Student: The target is the YubB ferredoxin-like domain-containing protein from the Terrabacteria group: MGYYVRIEETASNFKIKKENFERGYEIVCDLNRHDYLKHGGKFGGDPTPKPADSKSCAGNPDVWFSWMPWNYDELCGNLVEVLEMVGFGVEFDDAGNISGLSYDDKTGCEETFLNALKPVIEEGSYLTWAGEEGGEWGMVF

The starting minibinder is: PRPASDEELRAIVFRAIAELAAENGATEDEPFSEEEIIARVLEIARDLGYDVDAVRAILEELFEEGFNPGNFRRVHSR

Structure prediction before any mutation:
Amino acid sequence: MGYYVRIEETASNFKIKKENFERGYEIVCDLNRHDYLKHGGKFGGDPTPKPADSKSCAGNPDVWFSWMPWNYDELCGNLVEVLEMVGFGVEFDDAGNISGLSYDDKTGCEETFLNALKPVIEEGSYLTWAGEEGGEWGMVF
Amino acid sequence: PRPASDEELRAIVFRAIAELAAENGATEDEPFSEEEIIARVLEIARDLGYDVDAVRAILEELFEEGFNPGNFRRVHSR
Repeated sequence: MGYYVRIEETASNFKIKKENFERGYEIVCDLNRHDYLKHGGKFGGDPTPKPADSKSCAGNPDVWFSWMPWNYDELCGNLVEVLEMVGFGVEFDDAGNISGLSYDDKTGCEETFLNALKPVIEEGSYLTWAGEEGGEWGMVF
Repeated sequence: PRPASDEELRAIVFRAIAELAAENGATEDEPFSEEEIIARVLEIARDLGYDVDAVRAILEELFEEGFNPGNFRRVHSR
């Protein structure tokens, strides 16, 4: 059971240029090596066994980011797919850049993924968040 | 001043708070005072051409509802 949070899209401005999508994907795949950032695992559901022919060895079947498959880096093929699996809706501009994010779901690992992605998020981007009981907070990149 | 809806003015408040939080690398452990935040938000609203009294009203309502602009934090690289 989790607490719901959402992005207030009209009070946010976010961008990742398409030329940085590959670097962003590498960042979030590498993130899966850092078990100390994970809060799901042996007290949640059963881990998924690692496939014998997995493309990646980053994941740990006993520890995962909240609400994420332990092996998301094997299930996703690009940055957008990872963001969607975390729970983000992704908006694009005419040039194909990510030009907005939406989120309205249980809080979990969303901030951890966004913190990791700072190097590919355009400077001056910000996201305004609200909890289900009111309260606003923000991330400024 | 530019005419603006309440939603548009609220967006300006958060844009201004985000710009304040992004300004110069002050230590992340030194939160801005409420008075400092109000002054800086109104200065930014003025520079953008909005009605500062209207922006102040939105900001004061947010504070009355328990909003803390210090909850806007600059993300640091890993």

Tutor: All the structures and outcomes we discuss are computed predictions, not laboratory measurements.

Student: The first round gives the binder glutamine in place of Arg10, leucine in place of Ala18, tyrosine in place of Phe72 and leucine in place of Val75. What happens?

Tutor: It ranks far lower than the starting design, which remains the parent. Originally, Arg10 forms salt bridges with the target's Glu8 and Glu136, and Ala18 rests against the target's Tyr126. Phe72, on the binder's strand, lies against the target's Thr128, Trp137 and Gly138, while Val75 nestles among the target's Asn115, Lys118, Met139 and Phe141. The variant cannot be placed reliably on the target, and no single mutation can be blamed.

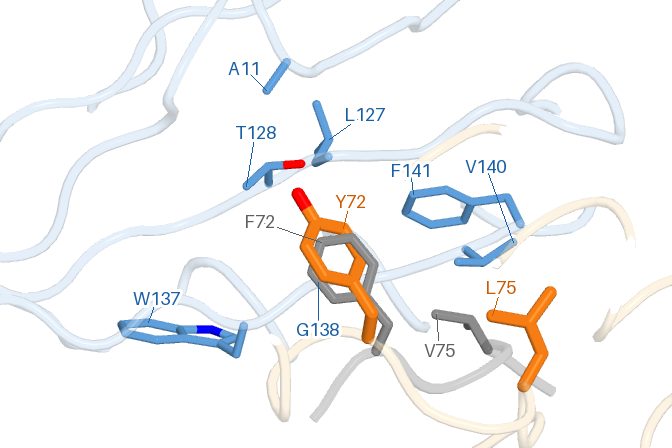
Leucine in place of Val75 and tyrosine in place of Phe72, overlaid on the parent's pose near the target's Thr128, Trp137 and Phe141, with old side chains gray, new ones orange and target residues blue. Dashes in these pictures mark polar contacts in a single prediction; the text goes by what most predictions agree on, which may be fewer bonds.

Student: What about tyrosine in place of Ala22, with valine in place of Thr27?

Tutor: The pair is predicted to be beneficial and becomes the parent. Ala22, in the binder's first helix, only grazes the target's Val140. Tyrosine reaches the target's Glu123, Gly124, Val140 and Phe141, and hydrogen bonds to Glu123. A broad ring with a polar tip seems suited to this partly greasy, partly charged patch. Loop position 27 makes no lasting target contact either way, so tyrosine is the likelier cause, though it is not tested alone.

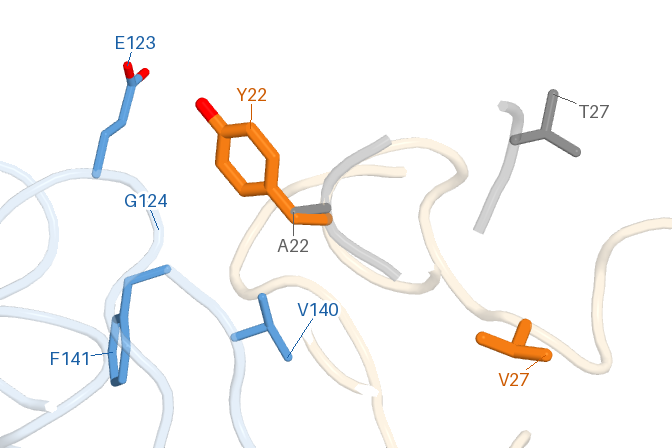
Tyrosine in place of Ala22 and valine in place of Thr27, with the target's Glu123, Gly124, Val140 and Phe141.

Student: And alanine in place of Leu59?

Tutor: That is predicted to be neutral, so the parent stays. Neither side chain engages the target from this position in the third helix. Among small shifts elsewhere, the binder's Arg10 loses its salt bridge to the target's Glu8, suggesting that this pairing is dispensable.

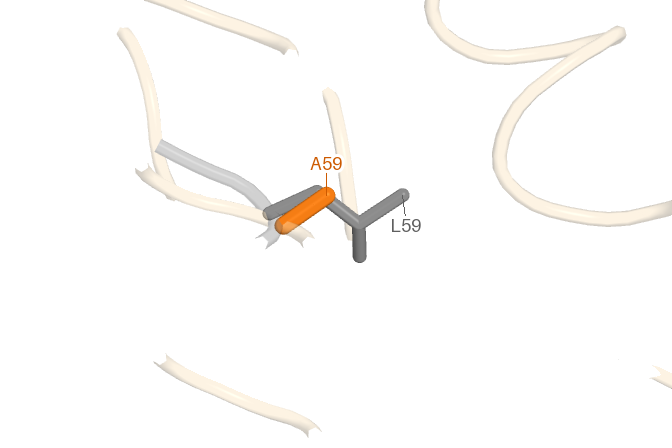
Alanine in place of Leu59, with no target residue near enough to draw.

Student: Next comes aspartate in place of Glu7, plus glycine in place of the binder's Ala11.

Tutor: The ranking hardly moves, and the parent is kept. Glu7, early in the first helix, touches and hydrogen bonds to the target's Thr10, which the shorter aspartate merely brushes. Position 11 makes only glancing contact as alanine or glycine. The lost hydrogen bond apparently contributes little.

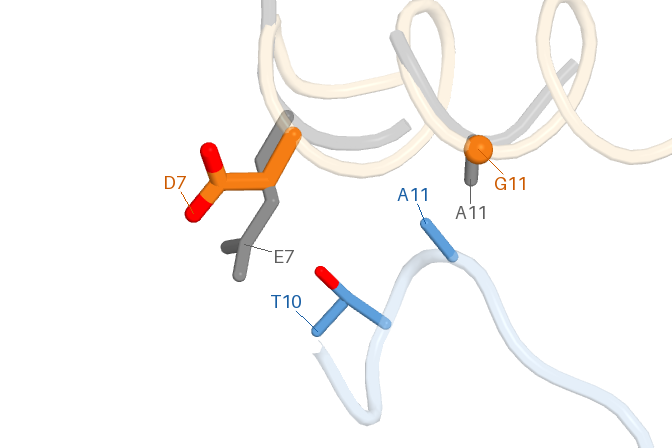
Aspartate in place of Glu7 and glycine in place of the binder's Ala11, beside the target's Thr10 and Ala11.

Student: How does glutamine in place of both Arg10 and Arg73 fare?

Tutor: It is expected to hurt badly, leaves no dependable binding arrangement and is dropped. Glutamine lacks the charge Arg10 uses to pair with the target's Glu8 and Glu136. Arg73 hydrogen bonds through its backbone to the target's Gly138 and Val140, which glutamine could also do in principle. That makes the lost salt bridges the simpler explanation, although either mutation could be responsible.

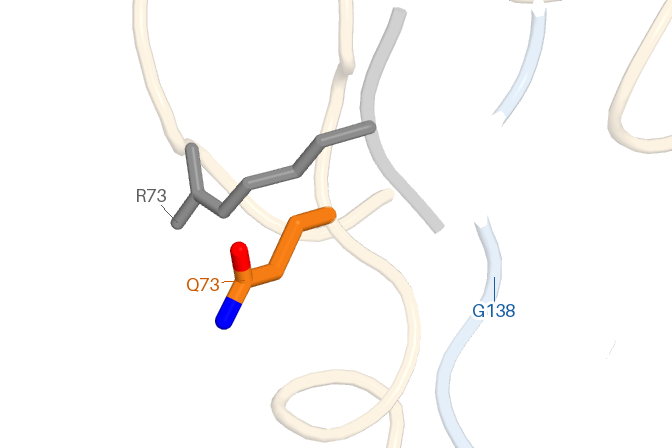
Glutamine in place of Arg73, overlaid on the parent's pose by the target's Gly138.

Student: Suppose we have tyrosine in place of Phe72 and isoleucine in place of Val75.

Tutor: That is far inferior by the score, with no trustworthy pose, so the parent stands. Phe72 covers the target's strand at Trp137 and Gly138. Val75 sits in its niche while its backbone hydrogen bonds to the target's Lys118 and Val140. One mutation adds a hydroxyl and the other a carbon, so at least one site may be too snug for additions.

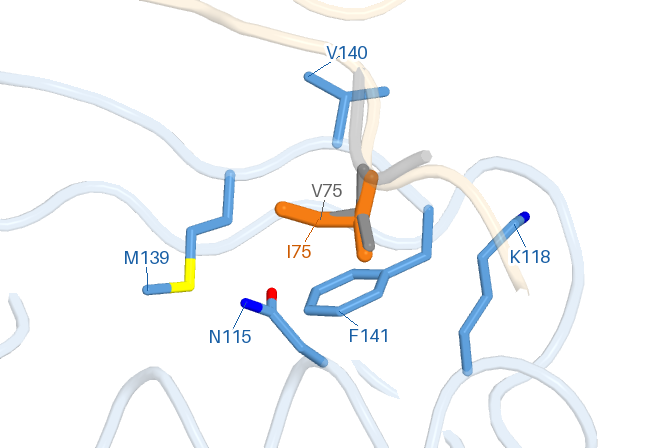
Isoleucine in place of Val75, among the target's Asn115, Lys118, Met139, Val140 and Phe141.

Student: What of methionine in place of Glu7, with leucine in place of Ala18?

Tutor: These are predicted to be strongly deleterious and are discarded, with the binder's placement now uncertain. Methionine cannot reproduce Glu7's hydrogen bond to the target's Thr10, but losing that bond was tolerated earlier. Suspicion therefore leans toward leucine, which may crowd the target's Tyr126 where alanine fits closely.

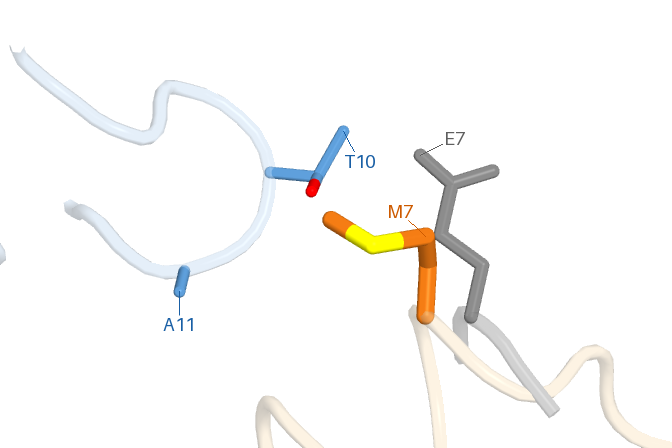
Methionine in place of Glu7, overlaid on the parent's pose near the target's Thr10 and Ala11.

Student: And tyrosine in place of Arg74?

Tutor: It is expected to help, and this variant becomes the parent. Arg74, on the binder's strand, holds a positive charge close to the target's positive Lys118. Tyrosine instead hydrogen bonds to that lysine and leans against the target's Phe141. The gain belongs to this mutation, probably because it trades repulsion for favorable polar and aromatic contacts.

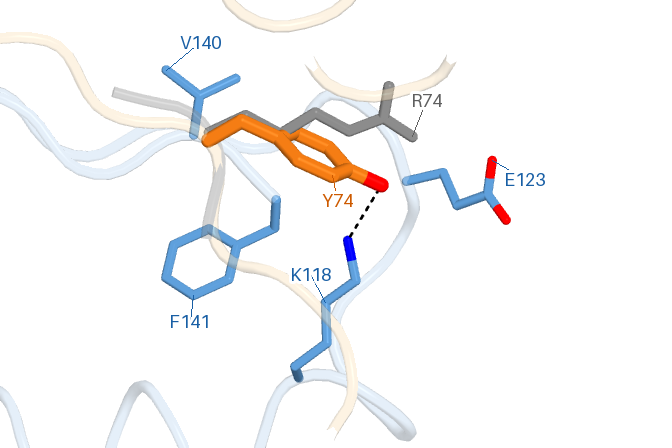
Tyrosine in place of Arg74, with the target's Lys118, Glu123, Val140 and Phe141.

Student: Now take tyrosine in place of the binder's Ala11 and methionine in place of Asn71.

Tutor: This ranks far below the parent and is set aside. Ala11 only skims the target's Thr10. Asn71, just before the binder's strand, touches the target's Trp137 and shares a backbone hydrogen bond with the target's Gly138. A bulky ring might crowd the helix, or methionine might disturb the entry to the strand, but without a reliable pose we cannot tell.

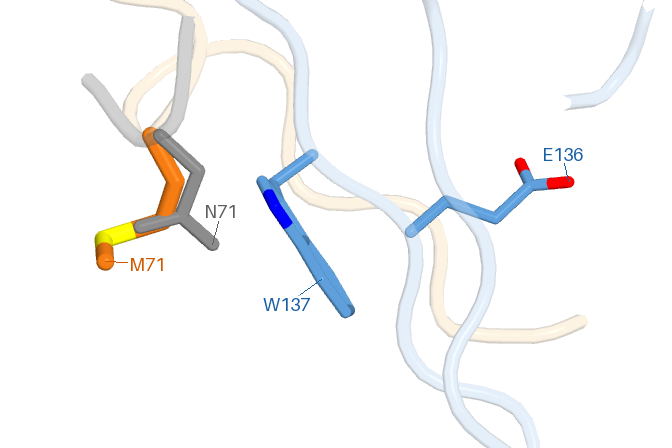
Methionine in place of Asn71, beside the target's Glu136 and Trp137.

Student: Another round has asparagine in place of Tyr22, methionine in place of Asn71, tyrosine in place of Phe72 and leucine in place of Arg73.

Tutor: The combination is predicted to be highly deleterious, with no credible docking, and the parent is unchanged. Asparagine lacks the ring that Tyr22 spreads over the target's Glu123, Gly124, Val140 and Phe141. The other mutations alter the stretch that pairs with the target's strand. Tyrosine at 72 keeps appearing in poorly ranked variants, but never alone.

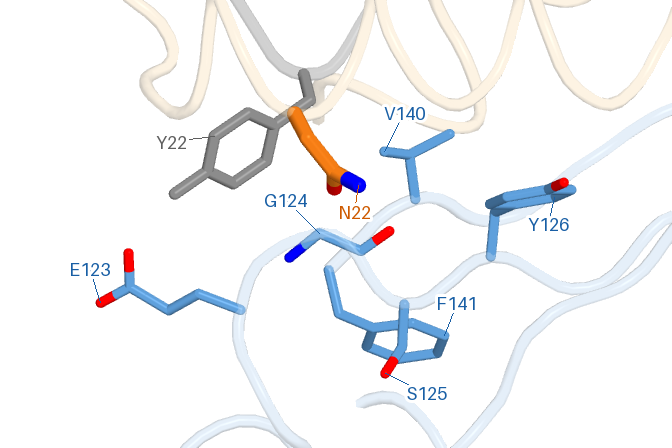
Asparagine in place of Tyr22, overlaid on the parent's pose near the target's Glu123, Gly124, Val140 and Phe141.

Student: What about valine in place of Ala21, leucine in place of Val52, glutamate in place of Arg56 and alanine in place of Leu59?

Tutor: This set is superior by the score and is carried forward as the parent. Position 21 touches the target's Val140 before and after, and valine offers that neighbor more hydrophobic surface. The other positions lie in the third helix, without lasting target contact.

Elsewhere, the binder's Ala11 and Arg15 now meet the target's Ala11 and Tyr126 respectively, and the binder's Asn71 hydrogen bonds to the backbone of the target's Glu136. The binder's Arg10 lets go of the target's Glu8, and its Tyr22 of the target's Val140. The binder may be settling slightly differently, but no individual mutation can take the credit.

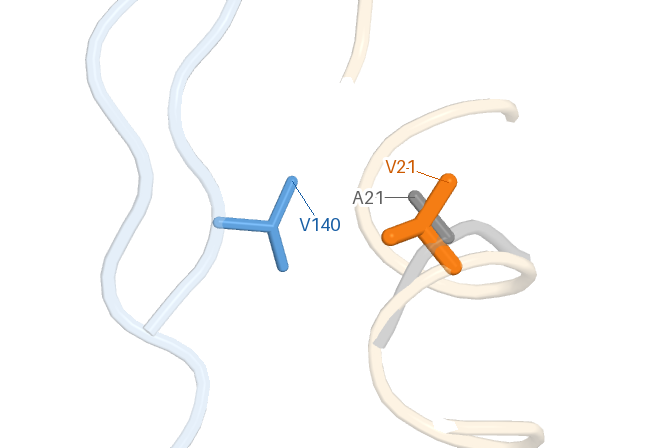
Valine in place of Ala21, against the target's Val140.

Student: Consider leucine in place of Phe14, asparagine in place of Arg15, phenylalanine in place of Tyr22 and glutamine in place of Arg73.

Tutor: Together they are expected to hurt severely and are not kept. In the parent, Phe14 spans the target's Ala11, Thr128 and Glu136, and Arg15 lies against the target's Tyr126. Both become smaller, while phenylalanine at 22 lacks the hydroxyl that bonds to the target's Glu123. Position 73 could in principle retain its backbone bonds, but the predicted arrangement is too uncertain to show what survives.

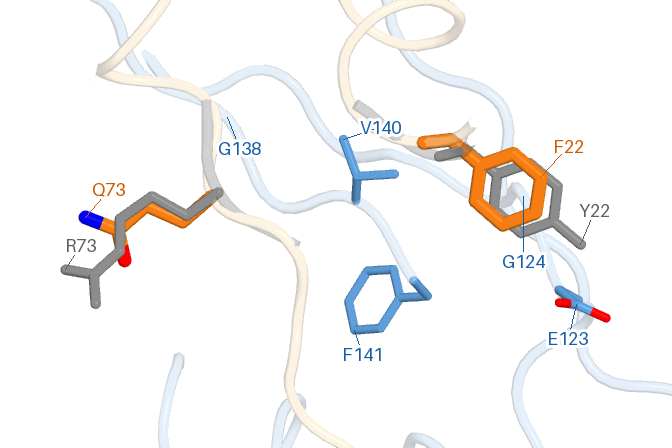
Phenylalanine in place of Tyr22 and glutamine in place of Arg73, with the target's Glu123, Gly124, Gly138, Val140 and Phe141.

Student: How about tyrosine in place of Leu62?

Tutor: It ranks much lower, so the parent holds. Neither residue at this third-helix position engages the target. The binder's Phe67 loses contact with the target's Glu136, while the binder's Arg10 regains the target's Glu8. These shifts do not clearly explain so large a drop, though the bigger ring may disturb the binder's own packing.

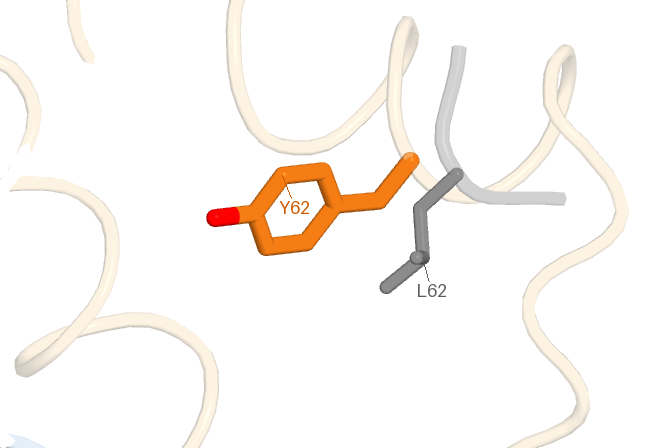
Tyrosine in place of Leu62, with no target residue within drawing range.

Student: And glycine in place of Pro1, together with tyrosine in place of Leu62?

Tutor: Again the variant is far inferior by the score and is dropped. Neither position holds a target contact before or after, and the binder's Phe67 again leaves the target's Glu136. Tyrosine alone already causes a large fall, and glycine at the chain's tip does not rescue it.

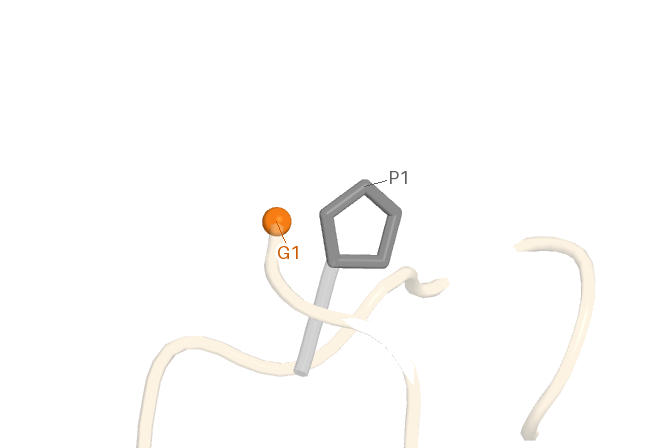
Glycine in place of Pro1, with no target residue close enough to show.

Student: What happens with tyrosine in place of Ala18, leucine in place of Val21, lysine in place of Tyr22 and tryptophan in place of Val75?

Tutor: The predicted effect is strongly deleterious, no convincing pose emerges, and the parent remains. Side chains grow where Ala18 meets the target's Tyr126, Val21 meets the target's Val140, and Val75 fills the niche by the target's Met139. Lysine could pair with the target's Glu123, but gives up Tyr22's ring. Crowding is plausible, though the causes cannot be separated.

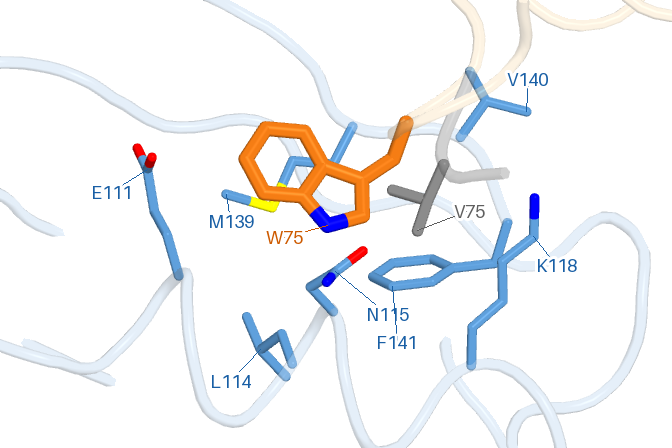
Tryptophan in place of Val75, among target residues including Asn115, Lys118, Met139 and Phe141.

Student: And leucine in place of Phe14 by itself?

Tutor: That ranks far lower and is not adopted. Phenylalanine reaches the target's Ala11, Thr128 and Glu136, whereas leucine keeps only the target's Ala11. Hydrophobicity alone seems insufficient here, and the ring's breadth probably matters. This mutation could also account for the earlier drop when it came with others.

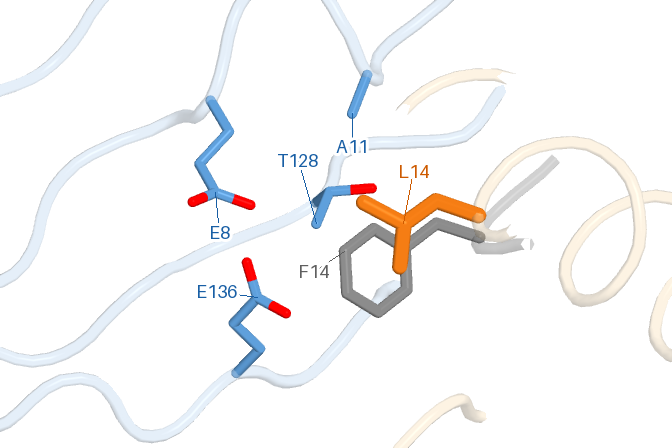
Leucine in place of Phe14, with the target's Glu8, Ala11, Thr128 and Glu136.

Student: Which design is best overall?

Tutor: The parent carrying Val21, Tyr22, Val27, Leu52, Glu56, Ala59 and Tyr74 ranks far higher than the start, and its interface is predicted with confidence. Its sequence is: PRPASDEELRAIVFRAIAELVYENGAVEDEPFSEEEIIARVLEIARDLGYDLDAVEAIAEELFEEGFNPGNFRYVHSR

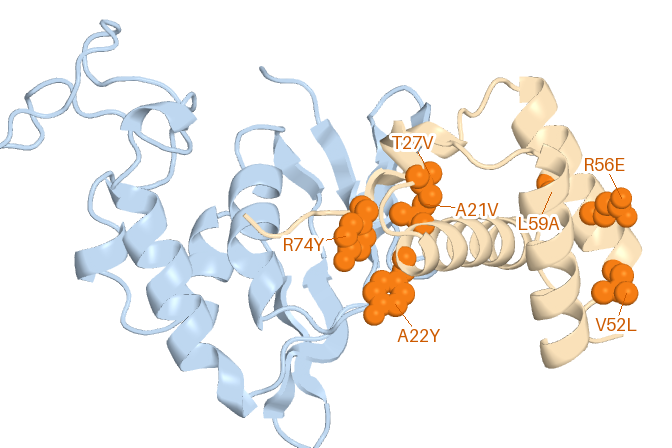
The whole final complex, with the target pale blue, the binder pale orange and side chains that differ from the start as orange spheres.

Student: So what does this target want from a binder?

Tutor: The predictions favor a strand and its flanking residues, binder positions 71 to 75, whose backbone pairs with the target's Gly138 and Val140. Along it they favor Asn71, Phe72, Arg73 and a compact Val75, although replacements there come only in combinations. Position 74 prefers tyrosine to a positive charge beside the target's Lys118.

On the binder's first helix, the clearest preference is for Phe14's ring over the target's Thr128 and Glu136. Less certainly, the predictions favor a positive Arg10 facing the target's Glu136, a small Ala18 against the target's Tyr126, Val21 against the target's Val140, and Tyr22 reaching the target's Glu123 and Phe141.

They argue against leucine at binder position 14 and, more tentatively, against extra bulk at 18, 72 and 75. They also disfavor tyrosine at 62, even though that position lies outside the interface.